Q: The binder covers a mostly helical surface, with hydrophobic patches and scattered charges, on an RNA polymerase sigma-70 region 2 domain-containing protein from Chryseobacterium.

The target sequence, possibly one domain of the protein, is: MTKDVLQKYTDYELCSLIQQKNKSGFDLLYDQYCCLLYGLALKSVRSPEAAVEIVTITFENAWKTIHLYNHRKMKLSVWLVIVFINSTKKYLSSKNIAYTYNPKNFPSFIFDVVQDKAS

The starting design, a 67-residue minibinder, is: MSLSADQRERIDRYVEREMRSFEEFLRALRRGRLDESDPIVRHWARALEAANAQKDRFFNDSPLFAQ

Backbone model:
Amino acid sequence: MTKDVLQKYTDYELCSLIQQKNKSGFDLLYDQYCCLLYGLALKSVRSPEAAVEIVTITFENAWKTIHLYNHRKMKLSVWLVIVFINSTKKYLSSKNIAYTYNPKNFPSFIFDVVQDKAS
Amino acid sequence: MSLSADQRERIDRYVEREMRSFEEFLRALRRGRLDESDPIVRHWARALEAANAQKDRFFNDSPLFAQ
């Protein structure tokens, strides 16, 4: 239901609103993708607190870098997951958390945070 | 590191599956038929709770929207 309503906007229309710094455009982006990103983060890291931080960073980076998004070259959803992947790498590195990046391991393809090592 | 076309396609398929799974969760939620023993239901319930809690933070506390 909620997603069907949010699908009224094309990727171009939504990214244009956000590029104009329209707060309602960001609200729509958040509503459309927040649960996807929290689900990804929770699957990627074991800490709910880290998952929250990573998603926060992802939306902040999406807001800051939406001007680099080209709707003619990829879907907004795919671009947003790429932003999530990069944000997660930076977060884990900044916390000195060891991880393996495994894009081939569907559905847990994104990250395998080391739990088997005493450091 | 840039992602290959194949890796981008895998992301696309993953997003489609996850969005479909979430839509099924939302339908079950609206019908009052959540099976809390189902790990998929628990997953989306956790994600939805986190997303709702964090929306207030984004619009009240984030530097992007600070007033």

How do they fit together?

A: The binder's first helix lies against target L36, L40, V78 and F106. Its second crosses target C35, Y38 and Y30, and its tail reaches target W63. All the structures and outcomes here are computed predictions, untested by experiment. Each candidate is compared with the parent sequence, the best design so far, and only an improvement is carried forward.

Q: Is R8V, in the binder's first helix, favourable or unfavourable for binding?

A: Neither; it looks neutral in the prediction. The arginine rests against target M74, whereas the shorter valine only grazes target V78. The M74 contact appears dispensable.

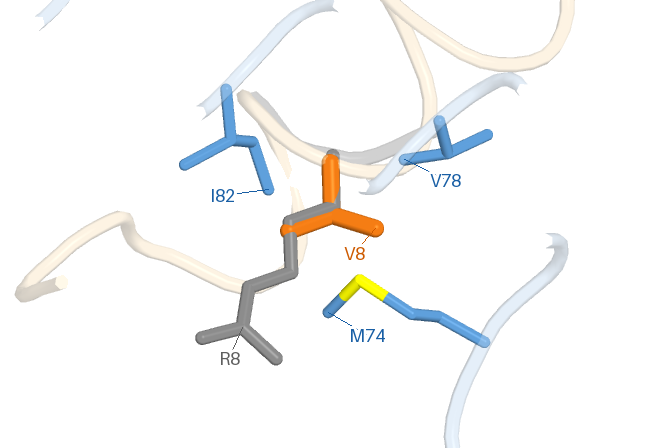
R8V near target M74, V78 and I82, with the old side chain gray, the new one orange and target residues blue. In every panel, a dashed line is a polar contact in that particular model; only those that persist from model to model count as bonds in the text.

Q: Good or bad for binding: R10I, in the same helix?

A: Neither good nor bad, as modelled. A hydrogen bond to the backbone of target K104 gives way to hydrophobic contact with target F106, and binder M19 picks up target Y33. The gains may simply offset the loss.

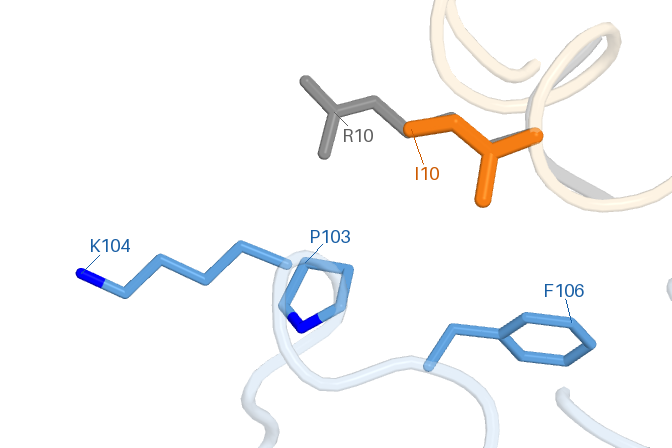
R10I beside target P103, K104 and F106.

Q: Does the K55N candidate, altered in the second helix, retain less affinity than the parent sequence?

A: Yes, it is predicted to retain far less. The lysine forms salt bridges with target D27 and D31 while lying against target Y30. Asparagine is short and uncharged, so it probably cannot serve this acidic patch. The candidate has no reliable bound structure from which to read new contacts.

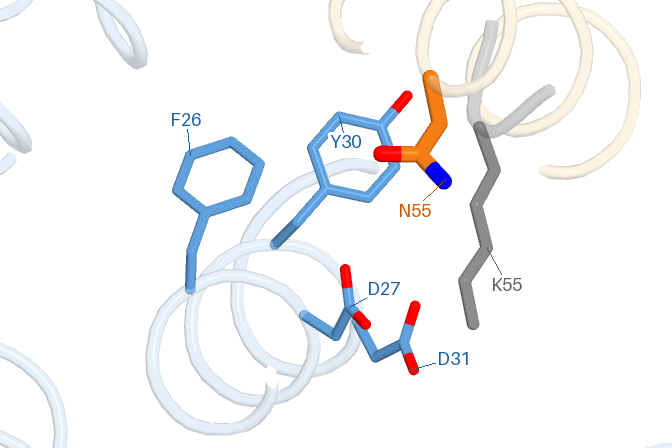
K55N with target F26, D27, Y30 and D31.

Q: Is F65I, in the binder's tail, favourable or unfavourable?

A: Neither; predicted binding hardly moves. Phenylalanine touches target K23, F26 and W63. Isoleucine keeps the aromatic partners and makes a backbone hydrogen bond to K23, although binder L64 loses target E60 and W63. A smaller hydrophobic residue seems adequate here.

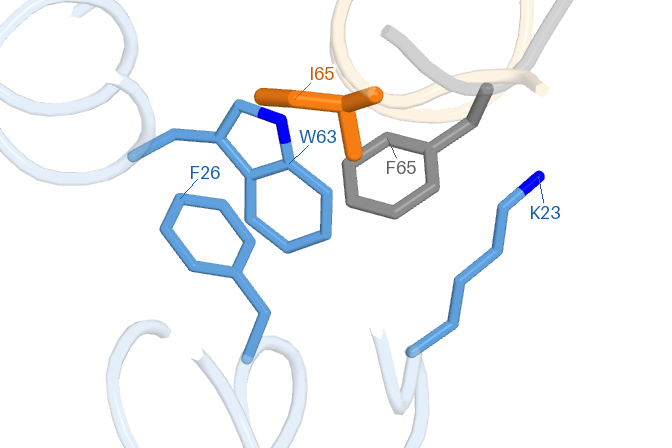
F65I next to target K23, F26 and W63.

Q: Good or bad for binding: Y14R together with V15N, in the first helix?

A: Bad, by a large predicted margin. In the parent sequence, Y14 nestles against target L40, F106 and P107, and V15 meets target L36. The candidate cannot be placed on the target with confidence. Putting charged and polar groups on this greasy patch is a likely cause, but the blame cannot be divided between the substitutions.

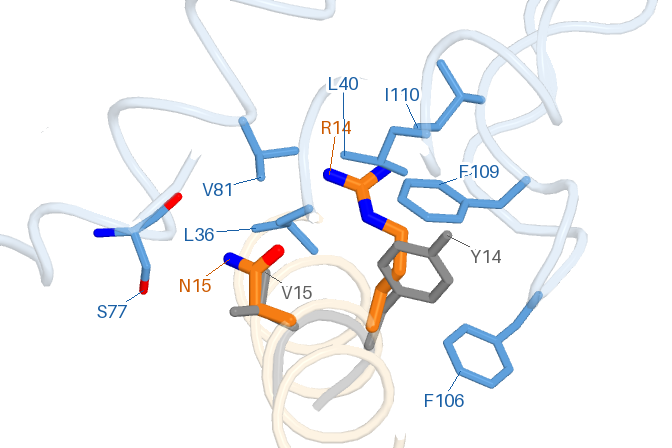
Y14R and V15N laid onto the parent sequence's pose, with target L36, L40, S77, V81, F106, F109 and I110.

Q: Does A51D, in the second helix, leave less affinity than the parent sequence has?

A: Yes, the expected affinity is much lower. Alanine fits against target C34 and Y38, and makes a backbone hydrogen bond to target Y30. No dependable pose emerges with aspartate. The likely difficulty is forcing a larger, charged group into a snug space away from water.

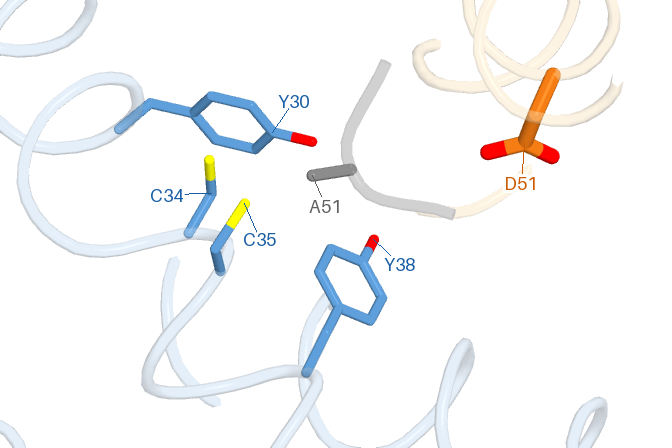
A51D laid onto the parent sequence's pose, among target Y30, C34, C35 and Y38.

Q: Back in the first helix, is R8S favourable or unfavourable?

A: Neither; it is computed to be neutral. Serine gives up target M74 and just brushes target V78, while binder R10 loses its hydrogen bond to target K104. With valine and serine both tolerated, position 8 seems to contribute little.

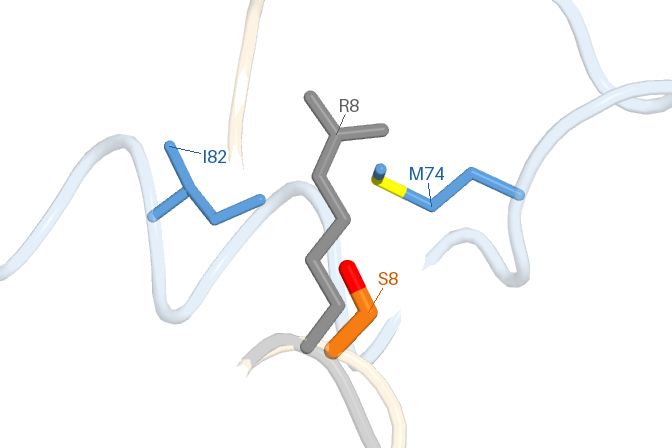
R8S near target M74 and I82.

Q: Good or bad for binding: Y14F on its own?

A: Neither, according to the prediction. Phenylalanine keeps the tyrosine's contacts with target L40, F106 and P107. This suggests that the ring does the work and the hydroxyl is optional.

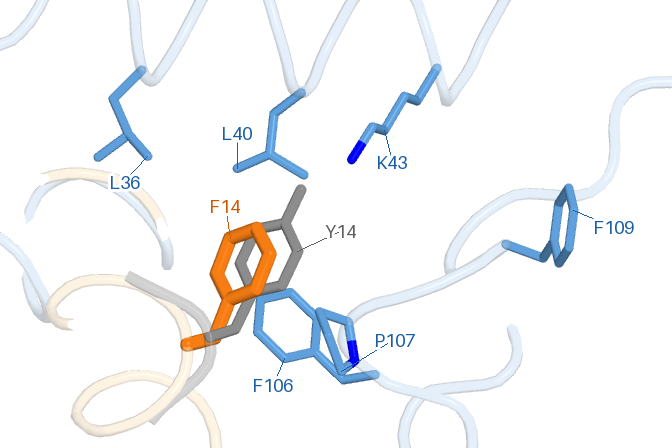
Y14F among target L36, L40, K43, F106, P107 and F109.

Q: Does the R10E candidate retain less affinity than the parent sequence?

A: No, it is predicted to retain about the same. Glutamate loses the hydrogen bond to the target K104 backbone and only skims target N105 and F106. Since even a charge reversal is tolerated, that bond is probably worth little.

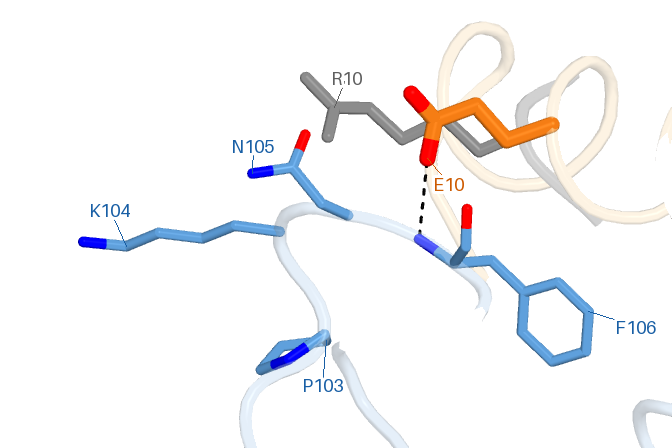
R10E beside target P103, K104, N105 and F106.

Q: Are W44Y and Q54W, together in the second helix, favourable or unfavourable?

A: Strongly unfavourable, as modelled. Binder W44 rests on target C35, but tyrosine there finds no lasting partner. At position 54, tryptophan keeps the glutamine's contacts with target Y38 and V52 and adds Y30 and V55. Elsewhere, binder M19 shifts from target L36 to Q32, binder E18 loses its salt bridge to target K43, and binder H43 leaves target G39. Uncovering C35 or crowding position 54 could be responsible; the pair does not tell us which.

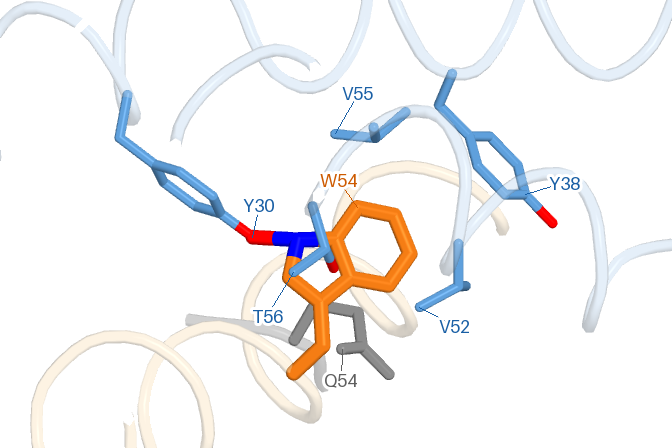
Q54W with target Y30, Y38, V52 and V55.

Q: Good or bad for binding: Q54M alone?

A: Good. Predicted binding improves, and this candidate becomes the parent sequence. Where glutamine meets target Y38 and V52, methionine meets V52 and V55, and a flexible nonpolar chain plausibly suits those valines better than an amide does. Binder R8 also gains target V78, and binder V15 gains target S77. The changes at binder E18, M19 and H43 seen in the previous candidate recur, so they alone are unlikely to explain its decline.

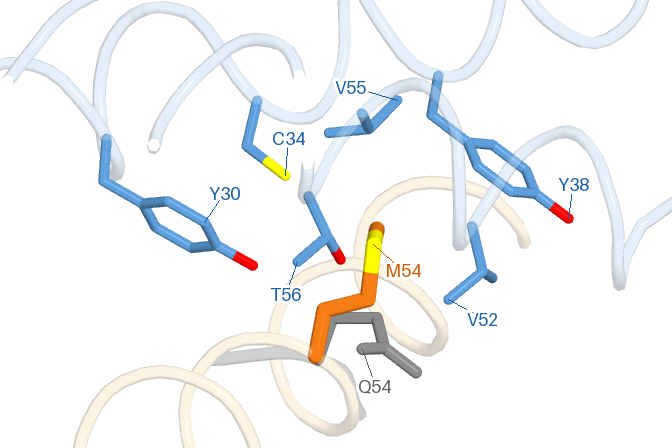
Q54M among target Y30, C34, Y38, V52, V55 and T56.

Q: Does adding A47M, in the second helix, leave less affinity than this new parent sequence has?

A: No, the candidate is predicted to hold more, so A47M is carried forward with Q54M. In the parent sequence, alanine reaches only target C35, whereas methionine extends across C35, Y38 and L42. It probably covers hydrophobic surface that a methyl group leaves open. Binder M19 also regains target L36, while binder R30 leaves target L6.

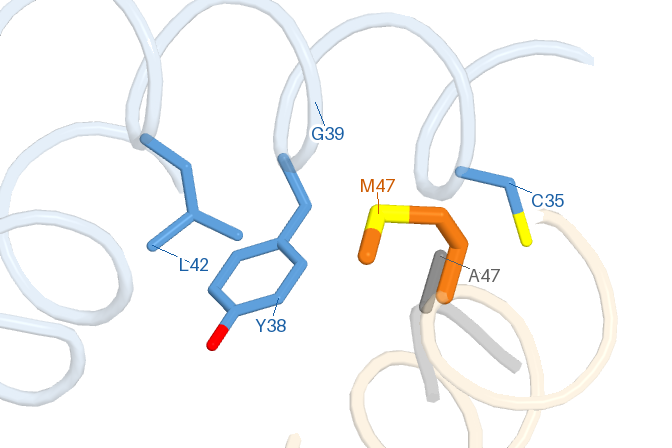
A47M against target C35, Y38, G39 and L42.

Q: Is A51G combined with F58L, both in the second helix, favourable or unfavourable?

A: Neither; the pair looks neutral in the model. Glycine keeps the backbone hydrogen bond to target Y30 but loses the alanine's contact with target C34. Binder F58 spans target F26, T56, F59 and E60, while leucine touches Y30 and T56. Both positions seem to accept something smaller, though opposing effects could be cancelling.

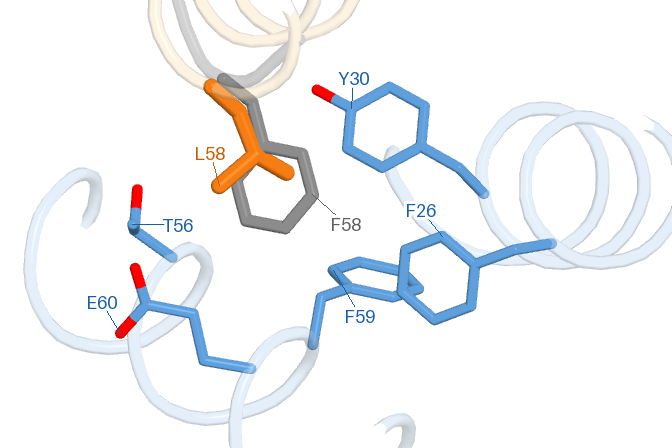
F58L with target F26, Y30, T56, F59 and E60.

Q: Good or bad for binding: S62N, in the loop after the second helix?

A: Neither good nor bad, by prediction. Serine scarcely reaches target E60, and asparagine forms a hydrogen bond with it, while binder F65 loses target K23. Such a bond may bring little because it replaces bonds to water.

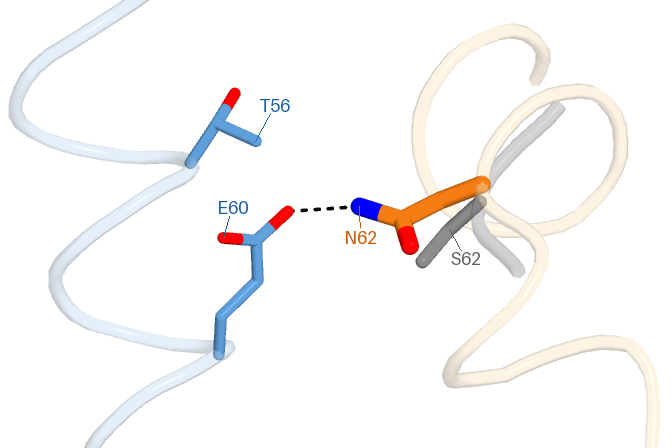
S62N near target T56 and E60.

Q: Does the candidate with K55R and F58E retain less affinity than the parent sequence?

A: No, its computed affinity is higher, and both substitutions join the parent sequence. Arginine preserves the lysine's salt bridges to target D27 and D31, along with its packing and backbone hydrogen bond to target Y30. Glutamate keeps only target T56 from the phenylalanine's broad footprint. Meanwhile, binder F59 leaves target D27 for target T56 and the target's own F59, and binder M54 gains target C34. Arginine may suit the acidic patch better, or the neighbouring ring may benefit from the vacated space, but neither substitution can be credited alone.

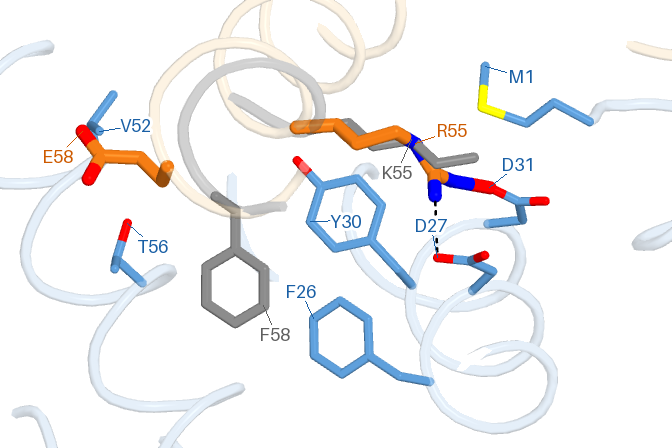
K55R and F58E with target M1, F26, D27, Y30, D31, V52 and T56.

Q: Is L29V, late in the first helix, favourable or unfavourable?

A: Neither; it is predicted to be neutral. Leucine makes only glancing contact with target T2, and valine has no consistent contact. There seems to be little to lose here.

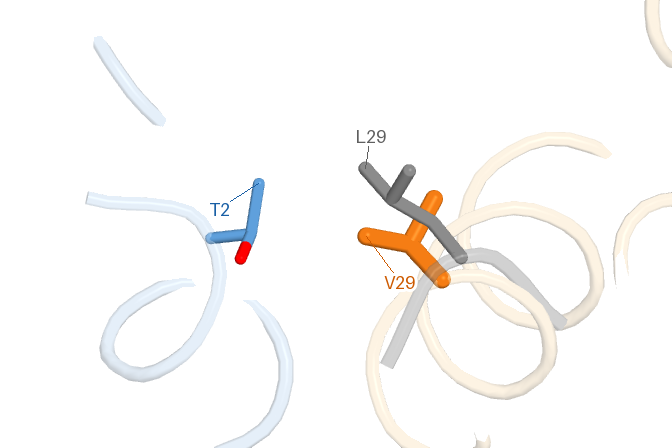
L29V near target T2.

Q: Good or bad for binding: E23K, also in the first helix?

A: Neither, as computed. Glutamate lies against target L6 and forms a salt bridge with target K8. Lysine keeps L6 but loses the bridge, and binder M19 loses target Q32. The charge pair appears unimportant, perhaps because water screens it.

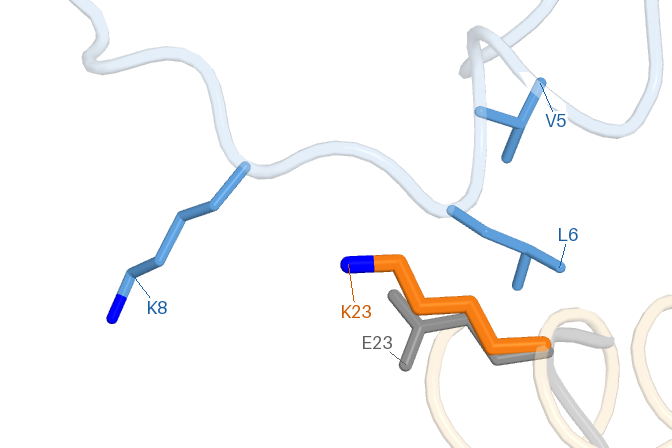
E23K beside target V5, L6 and K8.

Q: Does L48I, in the second helix, leave less affinity than the parent sequence has?

A: Yes, far less in the prediction. Leucine sits against target C35, which isoleucine hardly reaches, and binder M54 loses contact with target Y38. Isoleucine branches closer to the backbone, which may disturb the helix or its fit. These modest contact changes do not fully explain so large a drop.

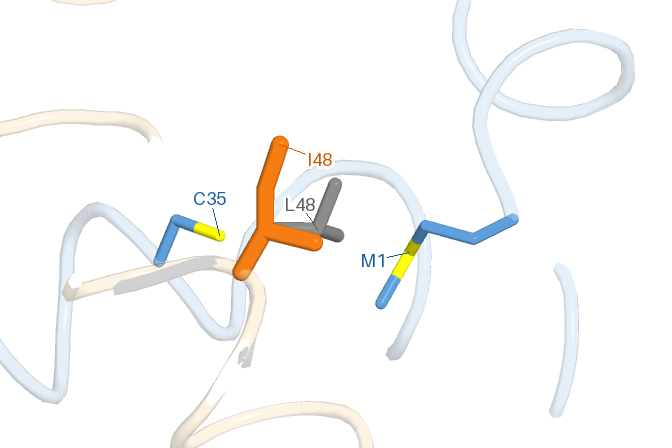
L48I with target M1 and C35.

Q: Is E23I favourable or unfavourable?

A: Neither; modelled binding stays about level. Isoleucine maintains the contact with target L6 and gives up the salt bridge to target K8. As with lysine, the result suggests that this position does not need a negative charge.

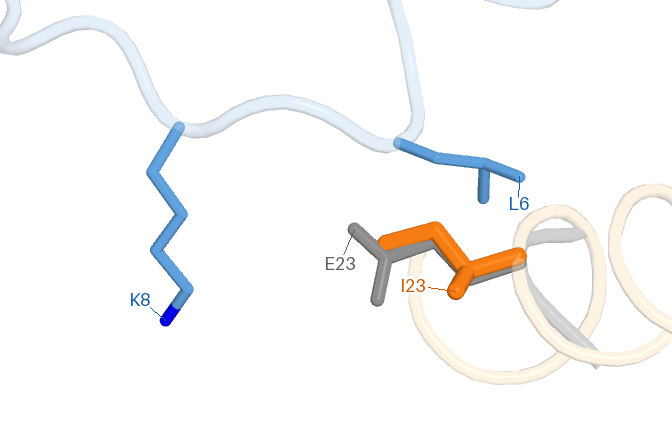
E23I beside target L6 and K8.

Q: Which design comes out best overall?

A: The one carrying A47M, Q54M, K55R and F58E. It is predicted to bind far better than the starting design, and its interface is modelled with confidence.

Its sequence is: MSLSADQRERIDRYVEREMRSFEEFLRALRRGRLDESDPIVRHWARMLEAANAMRDREFNDSPLFAQ

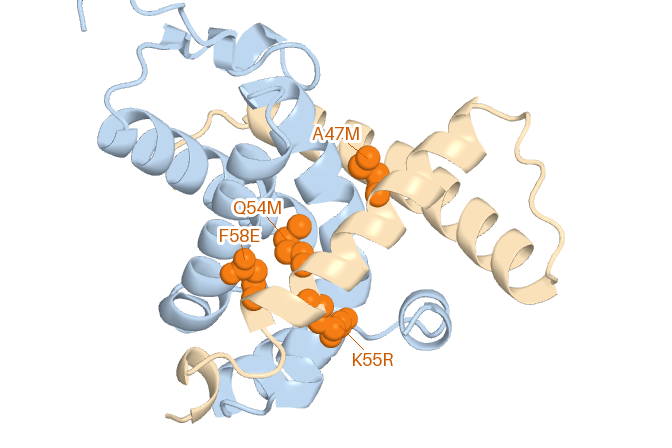
The whole final complex, with the target pale blue, the binder pale orange and the side chains of A47M, Q54M, K55R and F58E as orange spheres.

Q: What does this target want from a binder?

A: The predictions favour close hydrophobic packing along the binder's second helix. Methionine suits position 47, over target C35, Y38 and L42, and position 54, against target V52 and V55. They also favour leucine at 48, a small uncharged residue at 51, and a long, positively charged side chain at 55 to meet target D27 and D31. Position 58 need not be aromatic, though the predicted benefit of glutamate there is seen only alongside arginine at 55.

On the first helix, they support an aromatic ring at 14, facing target L40, F106 and P107, beside a nonpolar residue at 15 for target L36. Binder positions 8, 10, 23, 29, 62 and 65 accept the substitutions tried with little predicted effect.

The predictions argue against asparagine at 55, aspartate at 51 and even the seemingly conservative isoleucine at 48. They also disfavour Y14R with V15N, and W44Y with Q54W, so keeping the binder's W44 against target C35 is the cautious choice.